# Editing an antibody against an FtsK gamma domain-containing protein

The target is an FtsK gamma domain-containing protein from the Parcubacteria group: MDDISQILKKAQPKKETNKKIHSELHYWTDIISSAFGEKKKFGMYLGIIKRIGITRARQIFAEIQDSGCESPGKLFVWKSKQTNFKAK

The starting antibody Fv, numbered sequentially along each chain: VH: EVQLVESGGGLIQPGGSLRLSCAASGLTVSKRAMHWVRQAPGKGLEWVSVLTRNGNTNYADSVKGRFTISRNNSKNTLYLQMNSLRAEDTAIYYCARQSFPYFDSWGQGTLVTVSS VL: DIQMTQSPSSVSASVGDRVTITCRASQGIGESLAWYQQKPGKAPQLLIYAADELHSGVPPRFSGSGSGTDFTLTITSLQPEDFASYYCQQTLLLLRTTFGGGTKVEIK

A model of the two together, with the target as the first chain:
């Protein structure tokens, strides 16, 4: 019983899971870099999103878009760095 | 030039209601996150509420359930509906525009006094 | 909720003095801190953002430092126009932002 969740995770096709995750990284990198008018910086955004994870990147993106910030790309980079300084 | 002008403050008895207005010029209230911040006489700044571009809201625990932030886009005006007012709600109320990770424009405030 | 503790609550100083104000966050906020100046009867004005970046037009006698939980605002040579109240703000969670209790800088 305690190992069922581990067995199900291991039973997932490793290649398809990695391919799906990698595909989602490029998808969200394109979405975010395009929304900020910074498609030329795709590699920078890809590196950030890979580091902080898609879930956190989407949360930051939604917050910034909802704020109406004048410099959304700068704010995204700034906020991505701040998640590394939380106490705990 | 950006201007935010608050109005609607005054003297009210406990339990009463008031609606504050923040009229904006030089900016569009629906395109930015907008905040209310209050300051009790002789005290510090206290964040009260936010209304985001997409209409999401949040409130300080001290006002949650009693205050409602809203806007009228055609009038370019932000509002704070304050119900069940208490003496501790006595303060100057400012509206503020969020920019980068700070507030870059503030109104001059409107005074709300809640007393018997 | 991130609580901001500011000290001292007031300081008496003379023109030319060095004044130091501190701000402590209840949890790590990185460099997500702003400082505001408020003169009597006026709205607050931004001085510093991102812990140490001076806002446009702010004199260089103002400086900010710190990261994580402990932050400092320094005025290196107090001028007559600097007698005001000062507030820190955590800007990590802007949809639940919080201010320090303030520091009043008074003429001695």
């Amino acid at each position: 019983m305690d190992d069922i969740s581990q067995i199900l995770k291991k039973a997932q096709p490793k290649k398809e899971t990695n391919k799906k995750i990698h595909s989602e990284l490029h998808y969200w990198t394109d979405i975010i870099s395009s929304a900020f008018g910074e498609k030329k910086k795709f590699g920078m955004y890809l590196g950030i999103i890979k580091r902080i994870g898609i879930t956190r990147a989407r949360q930051i993106f939604a917050e910034i878009q909802d704020s109406g910030c004048e410099s959304p790309g700068k704010l995204f980079v700034w906020k991505s760095k701040q998640t590394n300084f939380k106490a705990k | 030039e950006v201007q935010l002008v608050e109005s609607g403050g005054g003297l009210i008895q406990p339990g009463g209601s008031l609606r504050l207005s923040c009229a904006a010029s030089g900016l569009t209230v629906s395109k930015r996150a907008m905040h209310w911040v209050r300051q009790a006489p002789g005290k510090g700044l206290e964040w009260v509420s936010v209304l985001t571009r997409n209409g999401n809201t949040n409130y300080a625990d001290s006002v949650k359930g009693r205050f409602t932030i809203s806007r009228n886009n055609s009038k370019n005006t932000l509002y704070l509906q304050m119900n069940s007012l208490r003496a501790e709600d006595t303060a100057i109320y400012y509206c503020a525009r969020q920019s980068f990770p700070y507030f870059d424009s503030w109104g001059q405030g409107t005074l709300v006094t809640v007393s018997s | 909720d991130i609580q901001m503790t500011q000290s001292p609550s007031s300081v008496s100083a003379s023109v030319g003095d060095r004044v130091t104000i501190t701000c402590r966050a209840s949890q790590g906020i990185g460099e997500s801190l702003a400082w505001y100046q408020q003169k009597p009867g006026k709205a607050p004005q931004l001085l510093i953002y991102a812990a140490d970046e001076l806002h446009s037009g702010v004199p260089p006698r103002f400086s900010g430092s710190g990261s994580g939980t402990d932050f400092t605002l320094t005025i290196t040579s107090l001028q007559p126009e600097d007698f005001a109240s000062y507030y820190c703000q955590q800007t990590l969670l802007l949809l639940r932002t919080t201010f320090g209790g303030g520091t009043k800088v008074e003429i001695k």

All structures and binding effects described here come from computation, not from measurement.

## Heavy F100Q and light Q27L

The first mutant, heavy F100Q with light Q27L, was predicted to be neutral. Heavy F100, in CDR-H3, had rested against the target's K74, L75 and W78, a helical patch well suited to an aromatic ring. Light Q27, in CDR-L1, had no lasting contact. The mutant could not be placed reliably on the target, so the result was weak evidence that a polar glutamine could stand in for the ring. The starting sequence remained the working design.

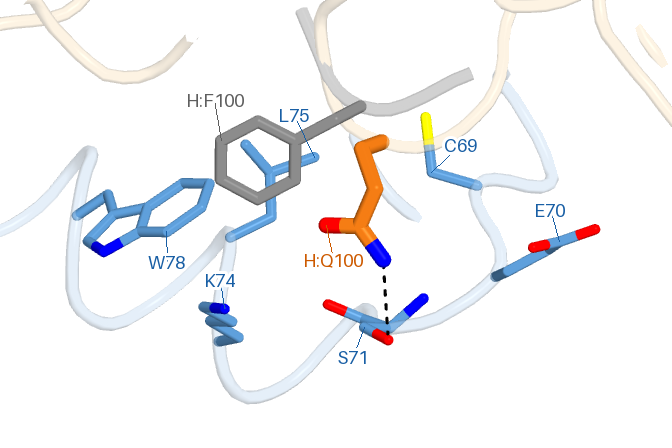
Heavy F100Q near the target's K74, L75 and W78, with the old side chain in gray, the new one in orange and target residues in blue. Throughout, dashed lines are the polar contacts of just the one model drawn; the description keeps to bonds found in a majority of the models.

## Heavy P101V and light L95Y

With heavy P101V and light L95Y, the modelled interface improved. Proline at heavy 101 had touched the target's L75 and W78, and valine kept only W78. In CDR-L3, light L95 had merely grazed the target's E63, whereas tyrosine formed a hydrogen bond to the backbone of S67.

Tyrosine's longer reach and hydroxyl group offered a plausible explanation, although the two edits were not tested separately. Both entered the working design.

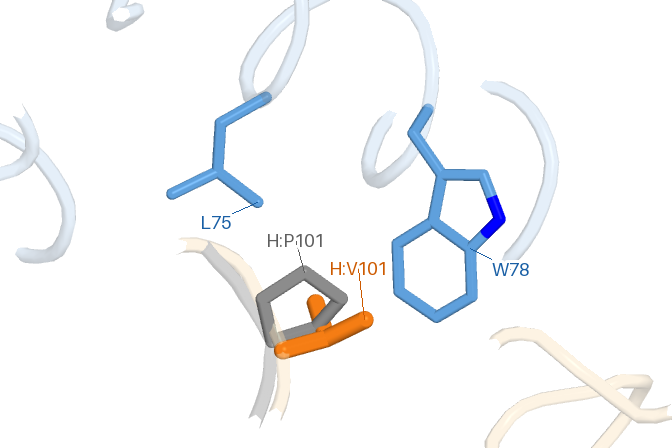
Heavy P101V beside the target's L75 and W78.

## Heavy T52N/N54A

Predicted affinity fell sharply for heavy T52N/N54A. Both original CDR-H2 residues had touched and hydrogen-bonded to the target's D66, with heavy N54 using its backbone as well as its side chain. Alanine has no side-chain donor, and asparagine holds its donor farther out than threonine does. The pair may therefore have left the aspartate poorly partnered, but the mutant's position was too uncertain to confirm this. It was discarded.

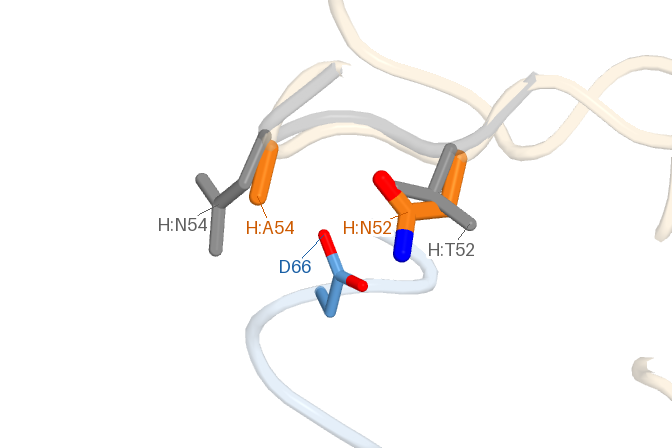
Heavy T52N/N54A laid onto the earlier design's pose, near the target's D66.

## Heavy T52V/V101I

Heavy T52V/V101I made the modelled interaction weaker. Valine has nearly the shape of threonine but no hydroxyl, so heavy V52 still touched the target's D66 without hydrogen-bonding to it. Heavy N54 also lost its backbone bond to D66, and heavy N56 lost its bond too.

Heavy I101 lay against the target's W78 much as valine had, and light Y95 gained contacts with E63 and D66. The thinner polar network around the aspartate seemed the likelier cost, though isoleucine could have contributed. Neither edit was kept.

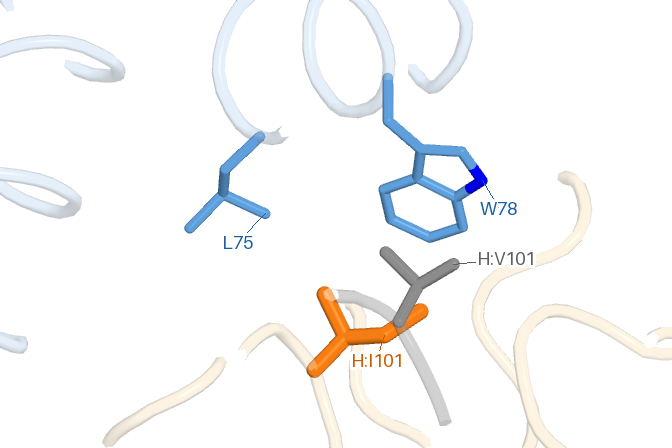
Heavy V101I with the target's L75 and W78.

## Heavy A33N/V101R

The combination heavy A33N/V101R was predicted to be strongly deleterious. Heavy A33, in CDR-H1, had formed a backbone-to-backbone hydrogen bond with the target's S67, and heavy V101 had leaned on W78. No dependable structure emerged for the mutant. Arginine may have been a poor fit beside a hydrophobic patch flanked by the target's K74 and K79, whose charge it shares, but its effect could not be separated from the asparagine's. The working design stayed as it was.

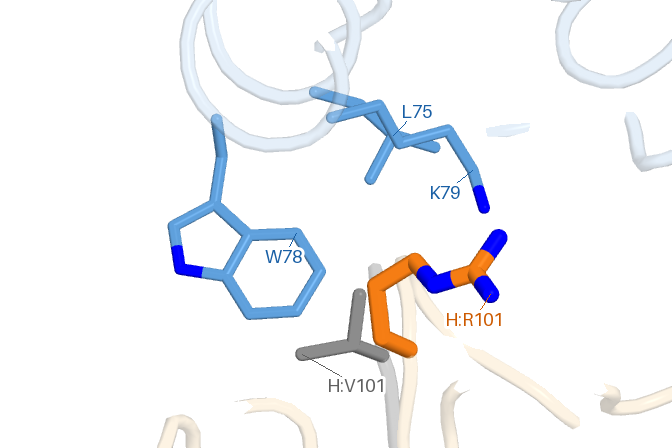
Heavy V101R laid onto the earlier design's pose, near the target's L75, W78 and K79.

## Heavy K31R/V101F

The modelled interface deteriorated with heavy K31R/V101F. Arginine at heavy 31, like lysine, only brushed the target's S67 and G68. Phenylalanine at heavy 101 reached L75 as well as W78, and light L92 and Y95 gained hydrogen bonds to K79 and E63, respectively.

However, heavy F100 lost its hold on the target's W78. The two adjacent rings may have competed for one surface, so that a bulkier residue displaced an existing contact. The pair was dropped.

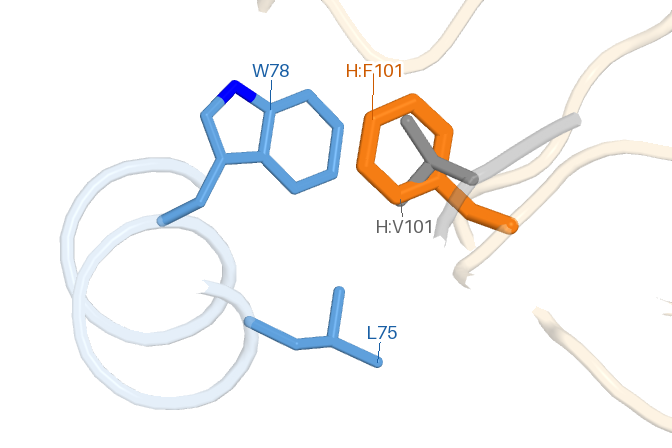
Heavy V101F next to the target's L75 and W78.

## Heavy T52R

On its own, heavy T52R caused a large fall in predicted affinity. Threonine had supplied a short hydrogen bond to the target's D66. Arginine could in principle pair with that acid, but the model found no convincing placement for the complex. The long side chain may not have been accommodated in the loop as it then stood, and threonine was retained.

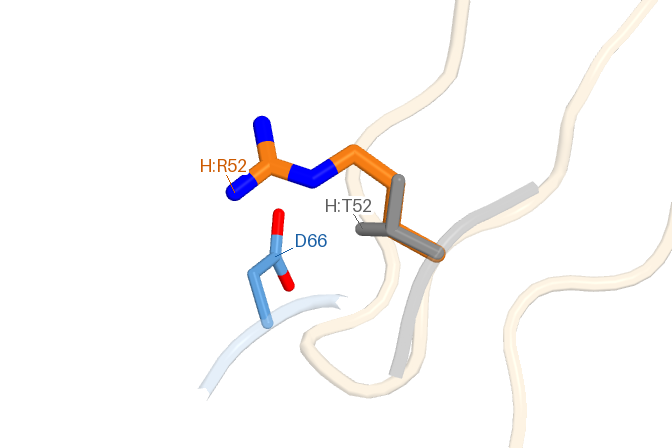
Heavy T52R laid onto the earlier design's pose, beside the target's D66.

## Light G28F/E31M

Light G28F/E31M left predicted affinity about the same. These CDR-L1 residues lay at the edge of the site, where light G28 had skimmed the target's F85 and its replacement only skimmed Q82. Light E31 had bonded to the target's Q82 through its backbone, and methionine preserved that bond, suggesting that the acidic side chain mattered little. Light Y95 gained a bond to the target's E63 backbone, but the edits were not carried forward.

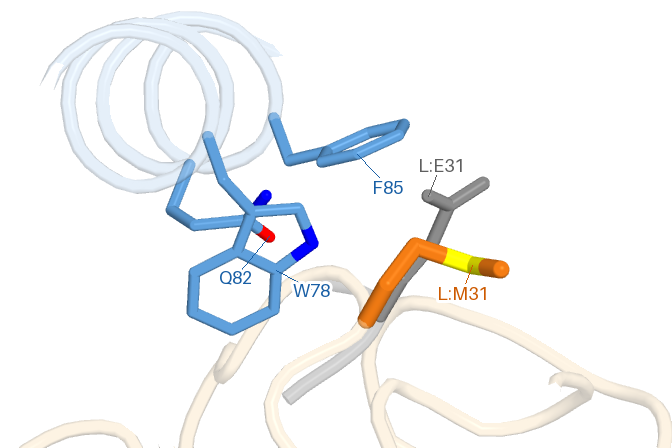
Light E31M with the target's W78, Q82 and F85.

## Light G30Y

The modelled interaction became much weaker with light G30Y. Glycine had made only glancing contact with the target's Q82, and the mutant could not be positioned with confidence, so contacts did not explain the loss. Glycine takes little room and permits backbone angles that other residues resist, and either property may have mattered to this loop. It stayed in the working design.

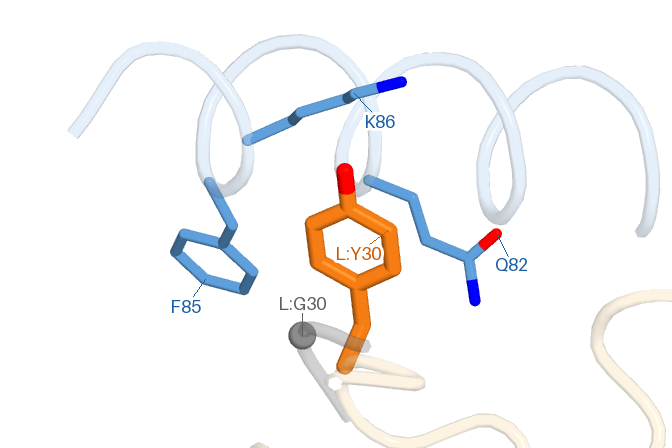
Light G30Y near the target's Q82, F85 and K86.

## Heavy N54R

Predicted affinity rose substantially with heavy N54R. Asparagine had hydrogen-bonded to the target's D66. Arginine formed a salt bridge with it, lay along Q65 and reached the backbone of A62 with a hydrogen bond. Its length and positive charge apparently let it engage several residues of that helix at once.

Elsewhere, heavy N56 picked up the target's M1 and light Y95 gained contacts with E63 and D66, while light S32 lost contact with W78. As the only edit, heavy N54R could be credited with the gain, and it joined the working design.

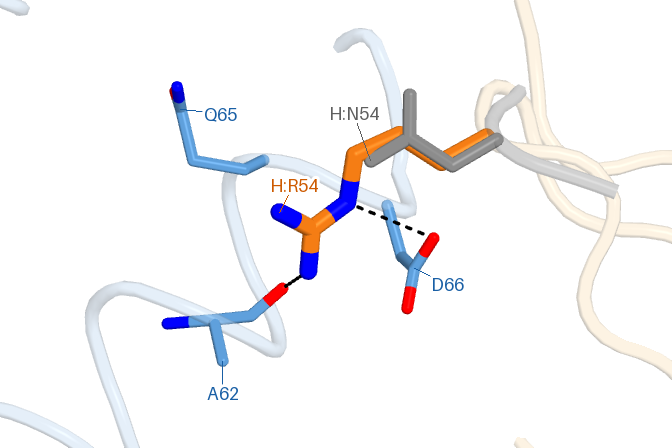
Heavy N54R with the target's A62, Q65 and D66, the old binder laid onto the new pose.

## Light G30S/L92P

Light G30S/L92P was predicted to be deleterious. Locally it looked attractive: serine pressed against the target's Q82 and hydrogen-bonded to T83, while proline kept leucine's contact with F85.

But the antibody shifted on the target. Heavy R54 lost its salt bridge to D66 and its bond to A62, retaining a link to D66 through its own backbone. The new peripheral contacts probably did not repay those losses, and both edits were set aside.

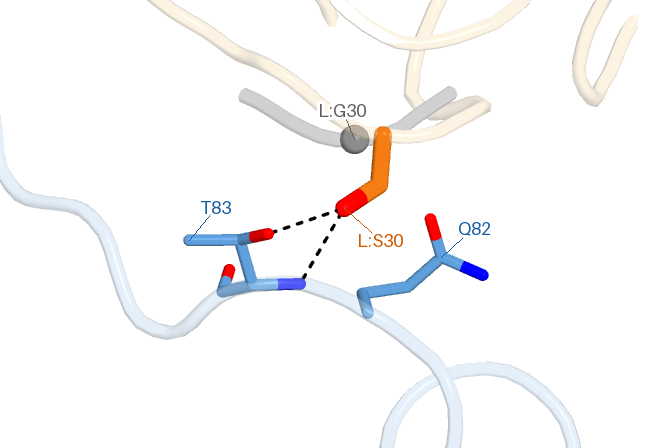
Light G30S beside the target's Q82 and T83.

## Heavy R54I and light Y95E

Combining heavy R54I with light Y95E made the modelled interface deteriorate severely. Isoleucine could supply neither arginine's salt bridge to the target's D66 nor its side-chain bond to A62. Light Y95 had by then been touching the target's I4, E63 and D66 and bonding to the backbones of E63 and S67.

Glutamate would put a negative charge beside those two acids. Lost attraction and added repulsion were both plausible, although no trustworthy structure was available to check them. The mutant was rejected.

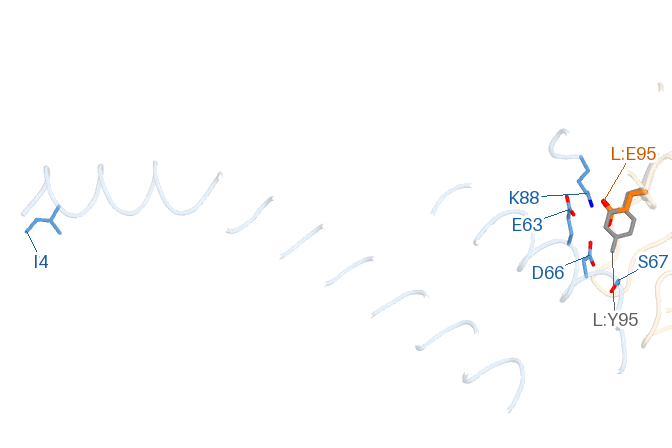
Light Y95E among the target's I4, E63, D66, S67 and K88.

## Heavy T52R and light L93N

Heavy T52R paired with light L93N was predicted to be beneficial. Arginine replaced threonine's hydrogen bond to the target's D66 with a salt bridge, alongside the one from heavy R54. Heavy R54 lay less closely against D66, and heavy N56 lost its contacts with D66 and M1. Light 93 made no persistent target contact as either residue.

The same arginine had been strongly deleterious in the earlier prediction. This time heavy R54 and light N93 were present, and either might have helped it settle. Both edits entered the working design.

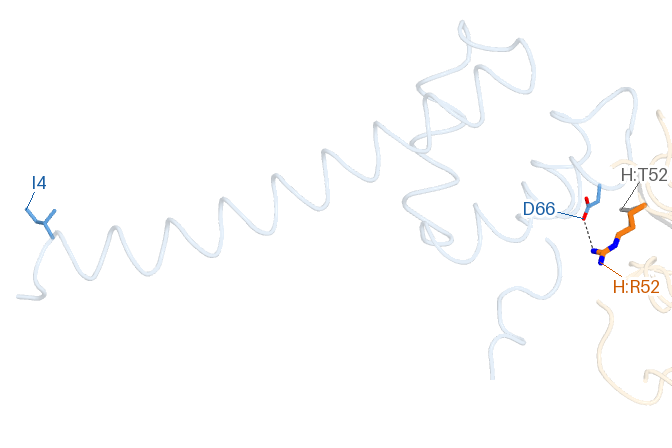
Heavy T52R with the target's I4 and D66.

## Light E31Y/S32P

For light E31Y/S32P, predicted affinity fell. Proline sat against the target's W78, which serine had only grazed, but light 31 lost its backbone hydrogen bond to Q82. Methionine had preserved that bond earlier, so tyrosine's bulk or the neighbouring proline's rigidity may have altered the loop's shape. The edits were not adopted.

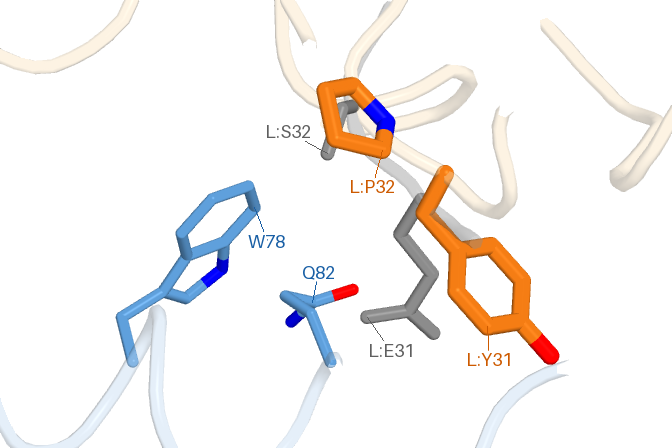
Light E31Y/S32P near the target's W78 and Q82.

## Heavy F100V and light G30S

The modelled interaction got far weaker with heavy F100V and light G30S. Phenylalanine had spanned the target's K74, L75 and W78. Valine kept only L75 of these, adding contact with I64 and a backbone bond to S67, while serine moved against Q82.

The antibody shifted, and heavy R32 lost its bond to the target's G68 and its close contact with G68 and E70. Losing the ring may have contributed, but both mutants carrying light G30S had shifted, so valine could not be singled out. Neither edit was retained.

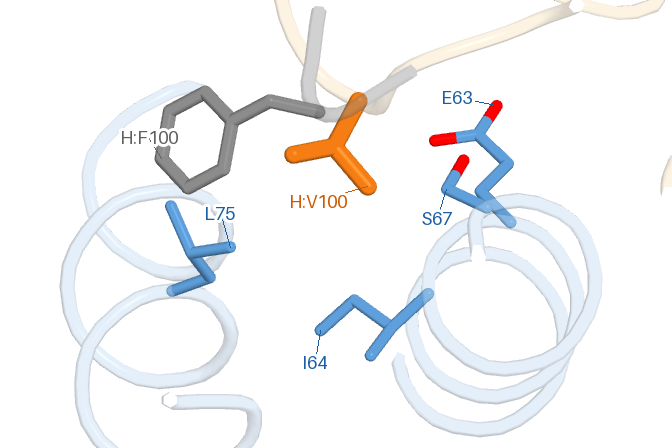
Heavy F100V with the target's E63, I64, S67 and L75, the old binder laid onto the new pose.

## Heavy A33Q

Heavy A33Q was predicted to be neutral. Glutamine kept alanine's contact and backbone-to-backbone bond with the target's S67, an interaction that needs no particular side chain. Light Y95 traded its bonds to the target's E63 and S67 backbones for one to D66, and heavy R32 eased away from G68. Alanine stayed.

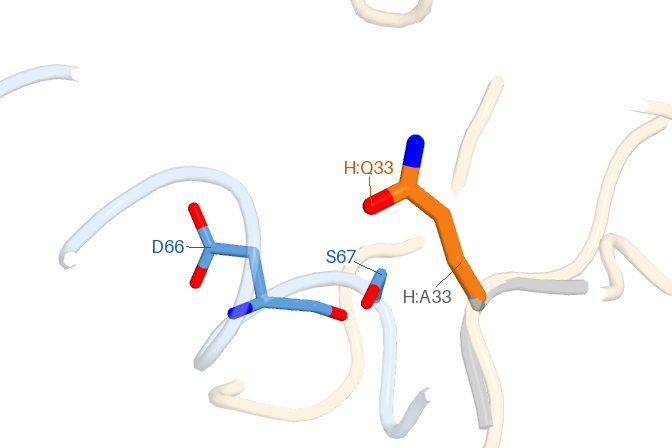
Heavy A33Q beside the target's D66 and S67.

## What the predictions favor

The best design carried heavy T52R/N54R/P101V and light L93N/L95Y, with a confidently modelled interface and much higher predicted affinity than the start: VH: EVQLVESGGGLIQPGGSLRLSCAASGLTVSKRAMHWVRQAPGKGLEWVSVLRRRGNTNYADSVKGRFTISRNNSKNTLYLQMNSLRAEDTAIYYCARQSFVYFDSWGQGTLVTVSS VL: DIQMTQSPSSVSASVGDRVTITCRASQGIGESLAWYQQKPGKAPQLLIYAADELHSGVPPRFSGSGSGTDFTLTITSLQPEDFASYYCQQTLNLYRTTFGGGTKVEIK

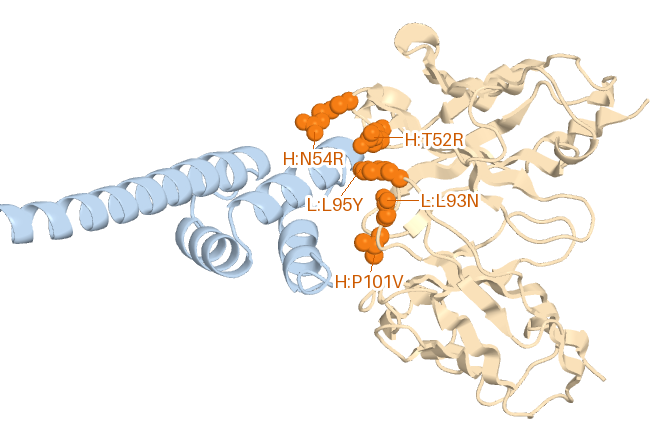
The final complex, with the target in pale blue, the binder in pale orange and side chains that differ from the start as orange spheres.

The predictions favor positive, hydrogen-bonding side chains around the target's D66. Arginine at heavy 54 had the clearest support, while arginine at heavy 52 was favored only alongside it and light N93. Heavy R53 gripped the backbones of the target's Q65 and D66, heavy R32 paired with E70, and tyrosine at light 95 suited the surface around E63 and S67.

On the target's K74, L75 and W78 patch, the models favor a compact hydrophobic residue at heavy 101, beside heavy F100, though the need for that ring remained uncertain. Heavy 33 and light 31 tolerated some substitutions that preserved their backbone bonds to the target's S67 and Q82.

The predictions argue against nonpolar replacements at heavy 52 or 54, an acid at light 95, and bulk or charge at heavy 101, although these were all tested in pairs. They also favor keeping glycine at light 30 and avoiding new contacts at the rim that pull the antibody away from the target's D66 or E70.